Interviewer: What surface does the binder cover on this target, a CdiI immunity protein domain-containing protein from Myxococcota?

Designer: A mostly helical face and its adjoining loops, which the minibinder meets chiefly with three strands. Every structure and binding outcome here comes from computation, not measurement.

Interviewer: The target sequence is: MNTRDERLRQFFGGSFHQDWDAEGAASWQDVIKHYAATVPRPLVVGIRNDLEEWLNESANDESQNLPPSFGCDYDPRSDGFTERQWVSQIVAELDRLLQN

The starting binder is: MEIVGMKLDEWGRRYTLYVFLEDGDDLMALRIRMTEEEFREIARRVGEGNLTPEQIRRLFREFPDIWREIRAVL

Computed backbone of the complex, before any changes:
Amino acid sequence: MNTRDERLRQFFGGSFHQDWDAEGAASWQDVIKHYAATVPRPLVVGIRNDLEEWLNESANDESQNLPPSFGCDYDPRSDGFTERQWVSQIVAELDRLLQN
Amino acid sequence: MEIVGMKLDEWGRRYTLYVFLEDGDDLMALRIRMTEEEFREIARRVGEGNLTPEQIRRLFREFPDIWREIRAVL
């Protein structure tokens, strides 16, 4: 019943499902740019805030992982990032996109 | 949760239905992957107009797997 968790599950599971990189996305940054171009701005702001809240709640554990229930099939460690580092970069990318 | 809109998105070989939901001040985008065949059929039925929430519900009752996913969050 946690609405934030459901929003994050839709965000990660919809954006980074098991075939996400085989179907046209060249990078995770491309996925984020497309999401921000497709979803109404108020929802993008909401997701950005949800991600920041998650980062704040996990600030004491730099190896904190995203819940498996979010359905994210991208492992940022394959590109040299912890999940916290990657989520932080997602927030930064969304902030850039929302400024323009 | 109430349906307030929808959007069809084709990106590369991804065919995604977005269903926009509202619960008070909270907004959410439910994201449903589909086959190209399902996408083309739904796109044909939707056309270029904006469907009302009731038209959206009526449409997706004809697509039981999609409707099941929508109902799970209503």

Binder Trp11, on the first strand, rests against target Ala25, Asp30, Val31 and His34. Would W11L change binding?

Designer: Yes, it is predicted to bind far more weakly. No reliable binding arrangement emerges, which suggests leucine cannot replace the broad indole ring on this patch.

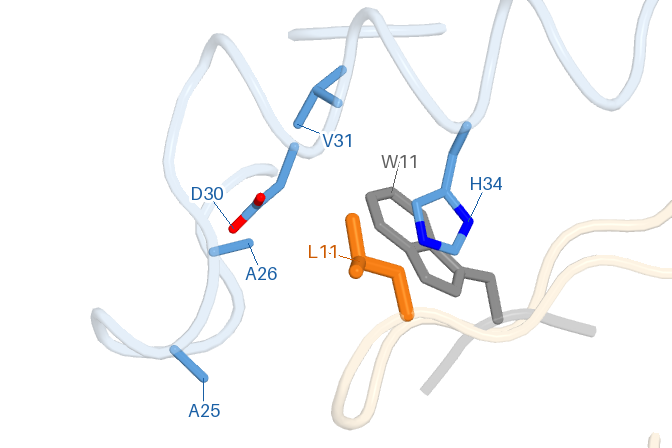
W11L beside target Asp30, Val31 and His34, with the old side chain gray, the new one orange and target residues blue. Only one of the repeated predictions is pictured each time, with dashes for its possible hydrogen bonds; the discussion ignores those that don't recur across predictions.

Interviewer: Binder Ala29, on the third strand, grazes target Gln10 and Leu43. How would you classify A29N?

Designer: Affinity-reducing, by prediction. Asparagine presses on Leu43, while binder Asp26 loses its salt bridge to target Arg7 and binder Arg31 loses contact with target Phe11 and Tyr35. The extra bulk probably displaces the strand.

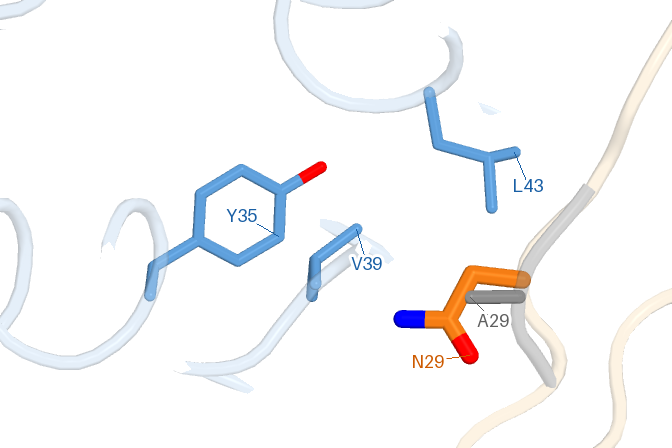
A29N with target Tyr35, Val39 and Leu43.

Interviewer: Binder Arg31 hydrogen-bonds to target Gln10, Ser15 and the Phe11 backbone, and lies against Gly14 and Tyr35. Is R31Q better, worse or a tie?

Designer: Far better in the prediction, so it becomes the working design. Glutamine keeps Gln10, Gly14 and Ser15 but gives up Phe11 and Tyr35. Binder Arg13 now packs against target Glu23, and binder Leu30 against Gln10. A shorter, neutral side chain may let the surfaces settle together.

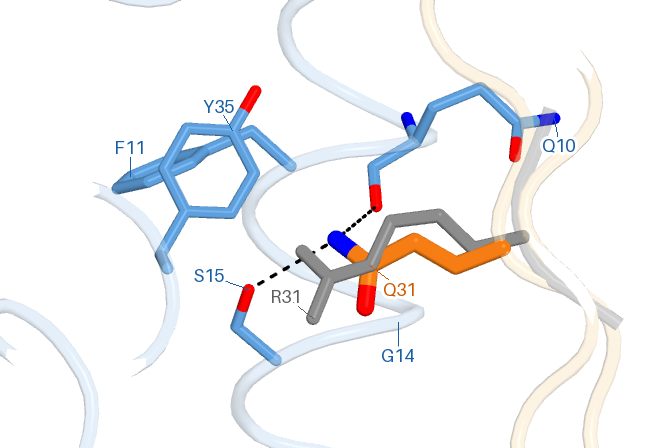
R31Q with target Gln10, Phe11, Gly14, Ser15 and Tyr35.

Interviewer: Binder Met28 lies along target Glu6 and Arg7. What does M28I do to the interaction?

Designer: Nothing notable; the modelled interaction holds, and methionine stays. Isoleucine keeps both contacts and adds target Thr3, so another aliphatic side chain seems to serve.

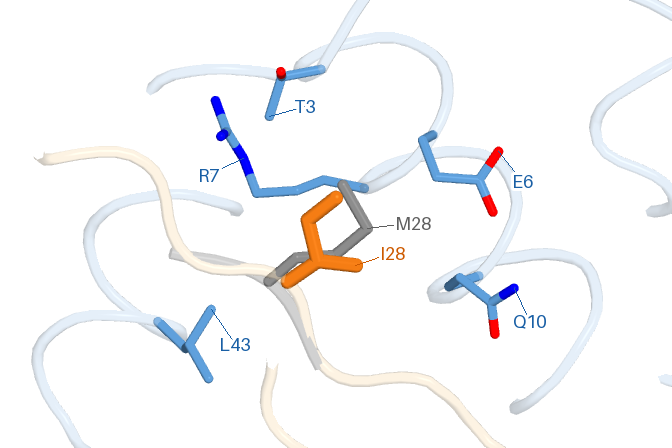
M28I with target Thr3, Glu6 and Arg7.

Interviewer: How does M28F, at that same position over Glu6 and Arg7, compare with the working design?

Designer: Its predicted affinity falls short. The ring meets target Asn2, Arg7 and Gln10 but leaves Glu6, perhaps because it is too wide to lie where methionine does.

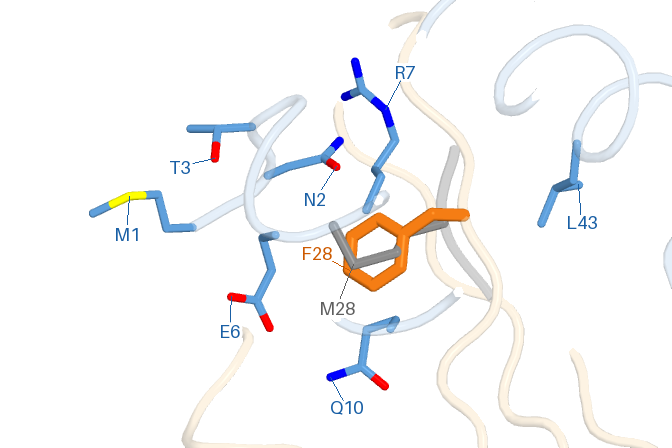
M28F with target Asn2, Glu6, Arg7 and Gln10.

Interviewer: Binder Val73, in the third helix, now only brushes target Glu6. How would a V73F variant fare?

Designer: Better, the prediction says, and it joins R31Q in the working design. Phenylalanine packs against Glu6, apparently spanning a gap that valine leaves open.

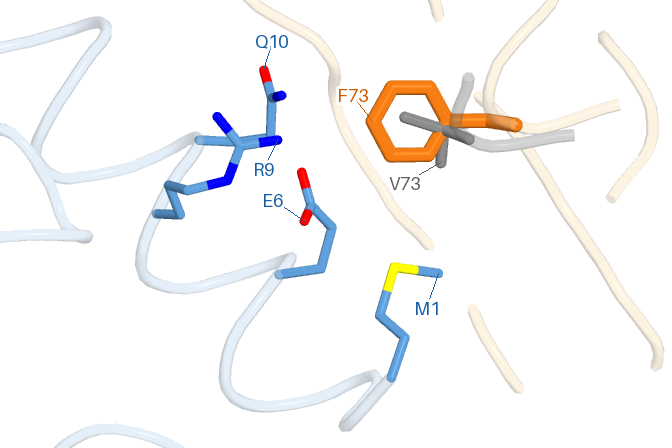
V73F with target Glu6, Arg9 and Gln10.

Interviewer: Binder Lys7 leans on target Thr38 and hydrogen-bonds to its backbone. Would K7R bind any differently?

Designer: Essentially no differently, as modelled, so lysine remains. Arginine, also long and positive, reproduces both contacts.

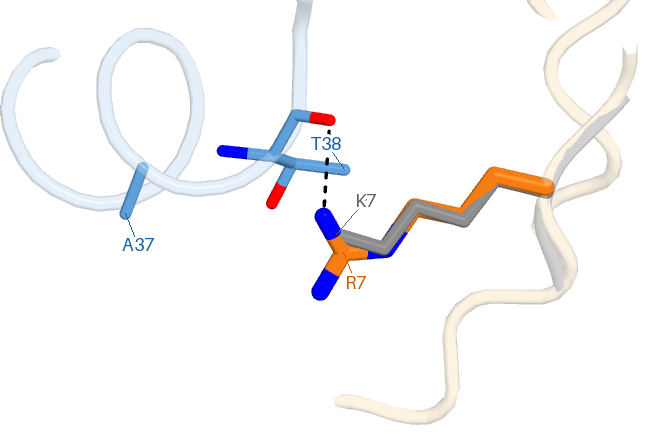
K7R with target Ala37 and Thr38.

Interviewer: Binder Arg33 packs against target His17 and hydrogen-bonds to it. Which class does R33L fall into?

Designer: Neutral for predicted affinity, and it is not adopted. Leucine keeps the packing without the hydrogen bond, suggesting that the bond adds little.

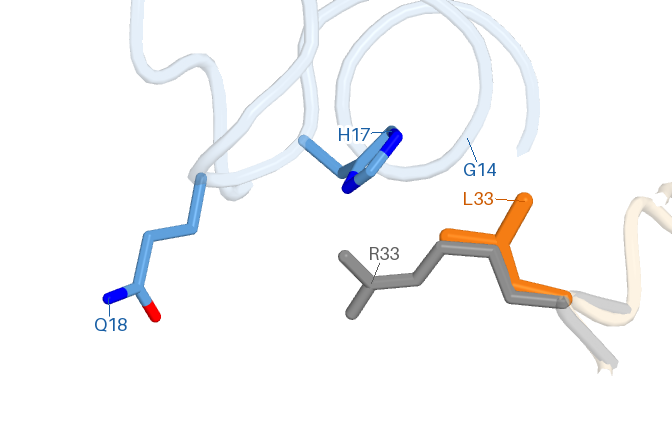
R33L with target Gly14, His17 and Gln18.

Interviewer: Binder Phe73 sits against target Glu6. Better, worse or a tie for F73Y?

Designer: A computed tie, so phenylalanine stays. Tyrosine keeps the packing and hydrogen-bonds to Glu6 and Gln10, while binder Lys7 and Arg33 lose their hydrogen bonds. These changes may cancel, or the ring may simply be what matters.

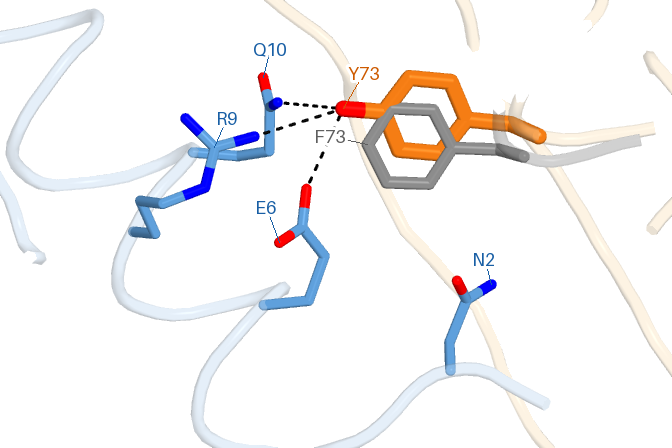
F73Y with target Glu6, Arg9 and Gln10.

Interviewer: Back to binder Lys7, with its packing and hydrogen bond at target Thr38. What does K7I do?

Designer: The predicted interaction holds, and the working design is unchanged. Isoleucine scarcely reaches Thr38. Binder Phe20 gains contact with target Leu43, and binder Leu27 loses target Pro42. The lysine's hydrogen bond looks dispensable.

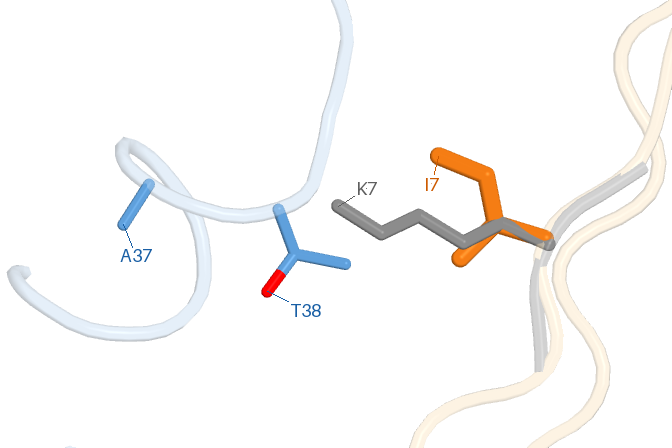
K7I with target Ala37 and Thr38.

Interviewer: Where binder Arg33 touches and bonds to target His17, how does R33K compare?

Designer: It closely matches the working design in predicted affinity and is set aside. Lysine keeps both contacts and adds a salt bridge to target Glu23. Exposed ion pairs often gain little over contact with water, which may apply here.

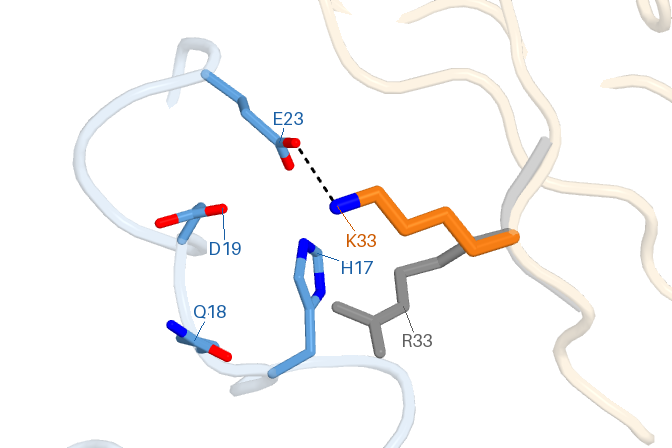
R33K with target His17 and Glu23.

Interviewer: Binder Phe20, on the second strand, rests on target Pro40. How would the binder fare with F20T?

Designer: Likely on par, by prediction, so Phe20 remains. Threonine only skims Pro40 and Leu43, and binder Lys7's hydrogen bond and Arg13's packing are lost. The ring seems to contribute little.

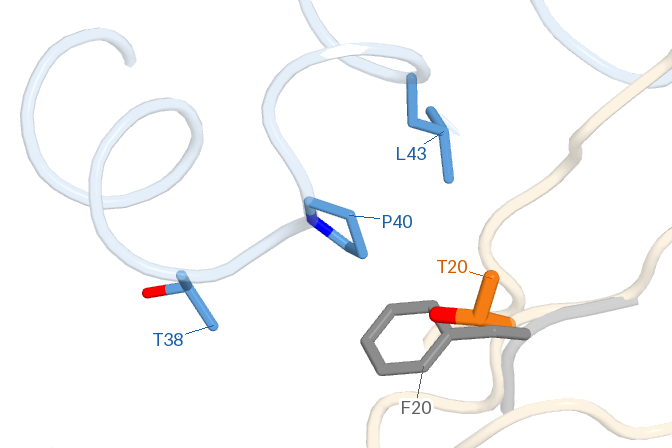
F20T with target Thr38, Pro40 and Leu43.

Interviewer: Binder Ala29 lightly touches target Gln10, Val39 and Leu43 in the working design. Would A29K alter binding?

Designer: Yes, predicted binding is far weaker. Lysine pushes against target Tyr35 and Val39, and binder Lys7, Asp9 and Tyr18 all lose their packing on target Thr38. As with asparagine, a larger polar group seems to pry apart a tight, largely nonpolar spot.

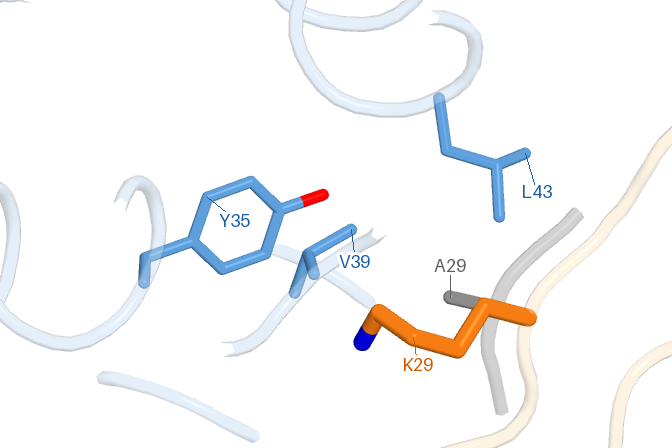
A29K with target Tyr35, Val39 and Leu43.

Interviewer: How would you classify M28E, replacing the binder methionine that covers target Glu6 and Arg7?

Designer: Affinity-reducing in the model. Glutamate packs against and hydrogen-bonds to target Asn2, but sits near the like charge of Glu6. Repulsion probably contributes, and, like phenylalanine, it gives up the Glu6 packing that isoleucine preserves.

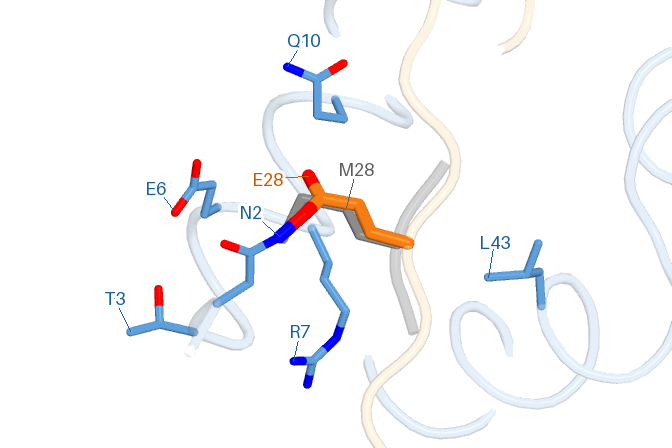
M28E with target Asn2, Glu6 and Arg7.

Interviewer: Binder Tyr18 lies over target Thr38 and Val39. Is Y18F better, worse or tied?

Designer: Tied in the prediction, so tyrosine is kept. The ring retains both contacts, though binder Lys7's hydrogen bond drops out. The hydroxyl appears unnecessary.

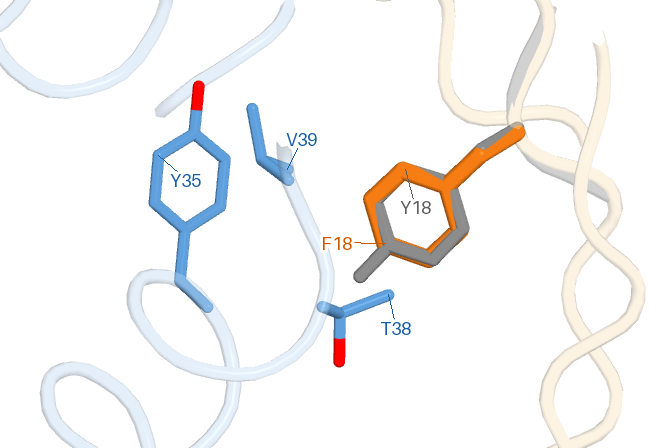
Y18F with target Tyr35, Thr38 and Val39.

Interviewer: Binder Arg13, in a loop, touches target Glu23. What does R13M do to the interaction?

Designer: Nothing notable is predicted, and arginine stays. Methionine also packs there, and the two backbones form a hydrogen bond, so positive charge seems optional.

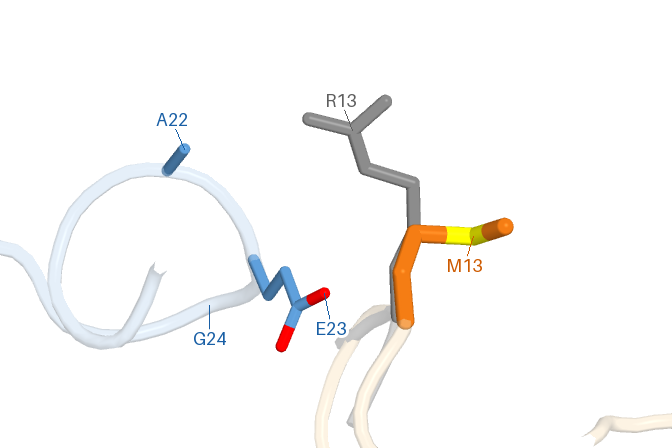
R13M with target Ala22, Glu23 and Gly24.

Interviewer: Binder Leu27 contacts target Pro42 and Leu43. How does L27R compare with the working design?

Designer: Its computed affinity is about the same, so leucine remains. Arginine keeps both contacts, presumably through its hydrocarbon stem, while binder Lys7's hydrogen bond is lost.

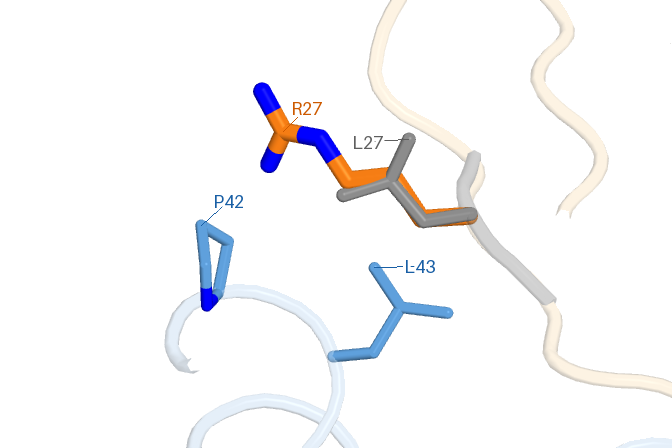
L27R with target Pro42 and Leu43.

Interviewer: Which design comes out best overall?

Designer: The one carrying R31Q and V73F. It is predicted to bind far better than the starting binder, with a confidently modelled interface.

Its sequence is: MEIVGMKLDEWGRRYTLYVFLEDGDDLMALQIRMTEEEFREIARRVGEGNLTPEQIRRLFREFPDIWREIRAFL

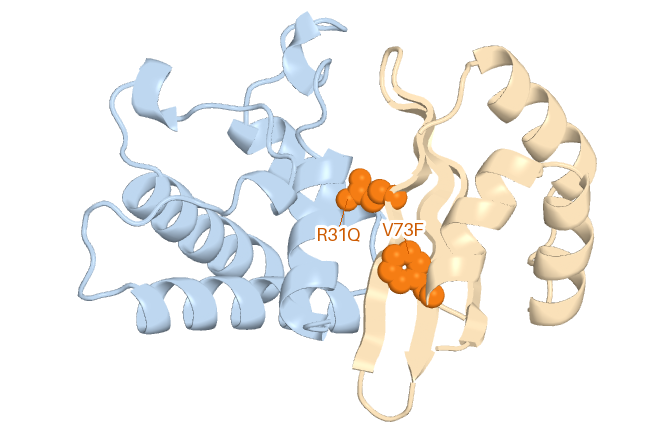
The final complex, with the target pale blue, the binder pale orange and the side chains changed from the start as orange spheres.

Interviewer: What does this target want from a binder?

Designer: The predictions favor a broad ring at binder position 11, with tryptophan covering target Asp30, Val31 and His34. They favor tiny alanine at 29, and glutamine over arginine at 31, against target Gln10, Gly14 and Ser15. Target Glu6 is best met by an aliphatic side chain at binder 28 and an aromatic one at 73.

Binder positions 7, 13, 18, 20, 27 and 33 tolerate the substitutions tried, and extra hydrogen bonds or salt bridges bring no predicted gain by themselves. The changes to avoid are leucine at 11, larger polar residues at 29, and phenylalanine or glutamate at 28.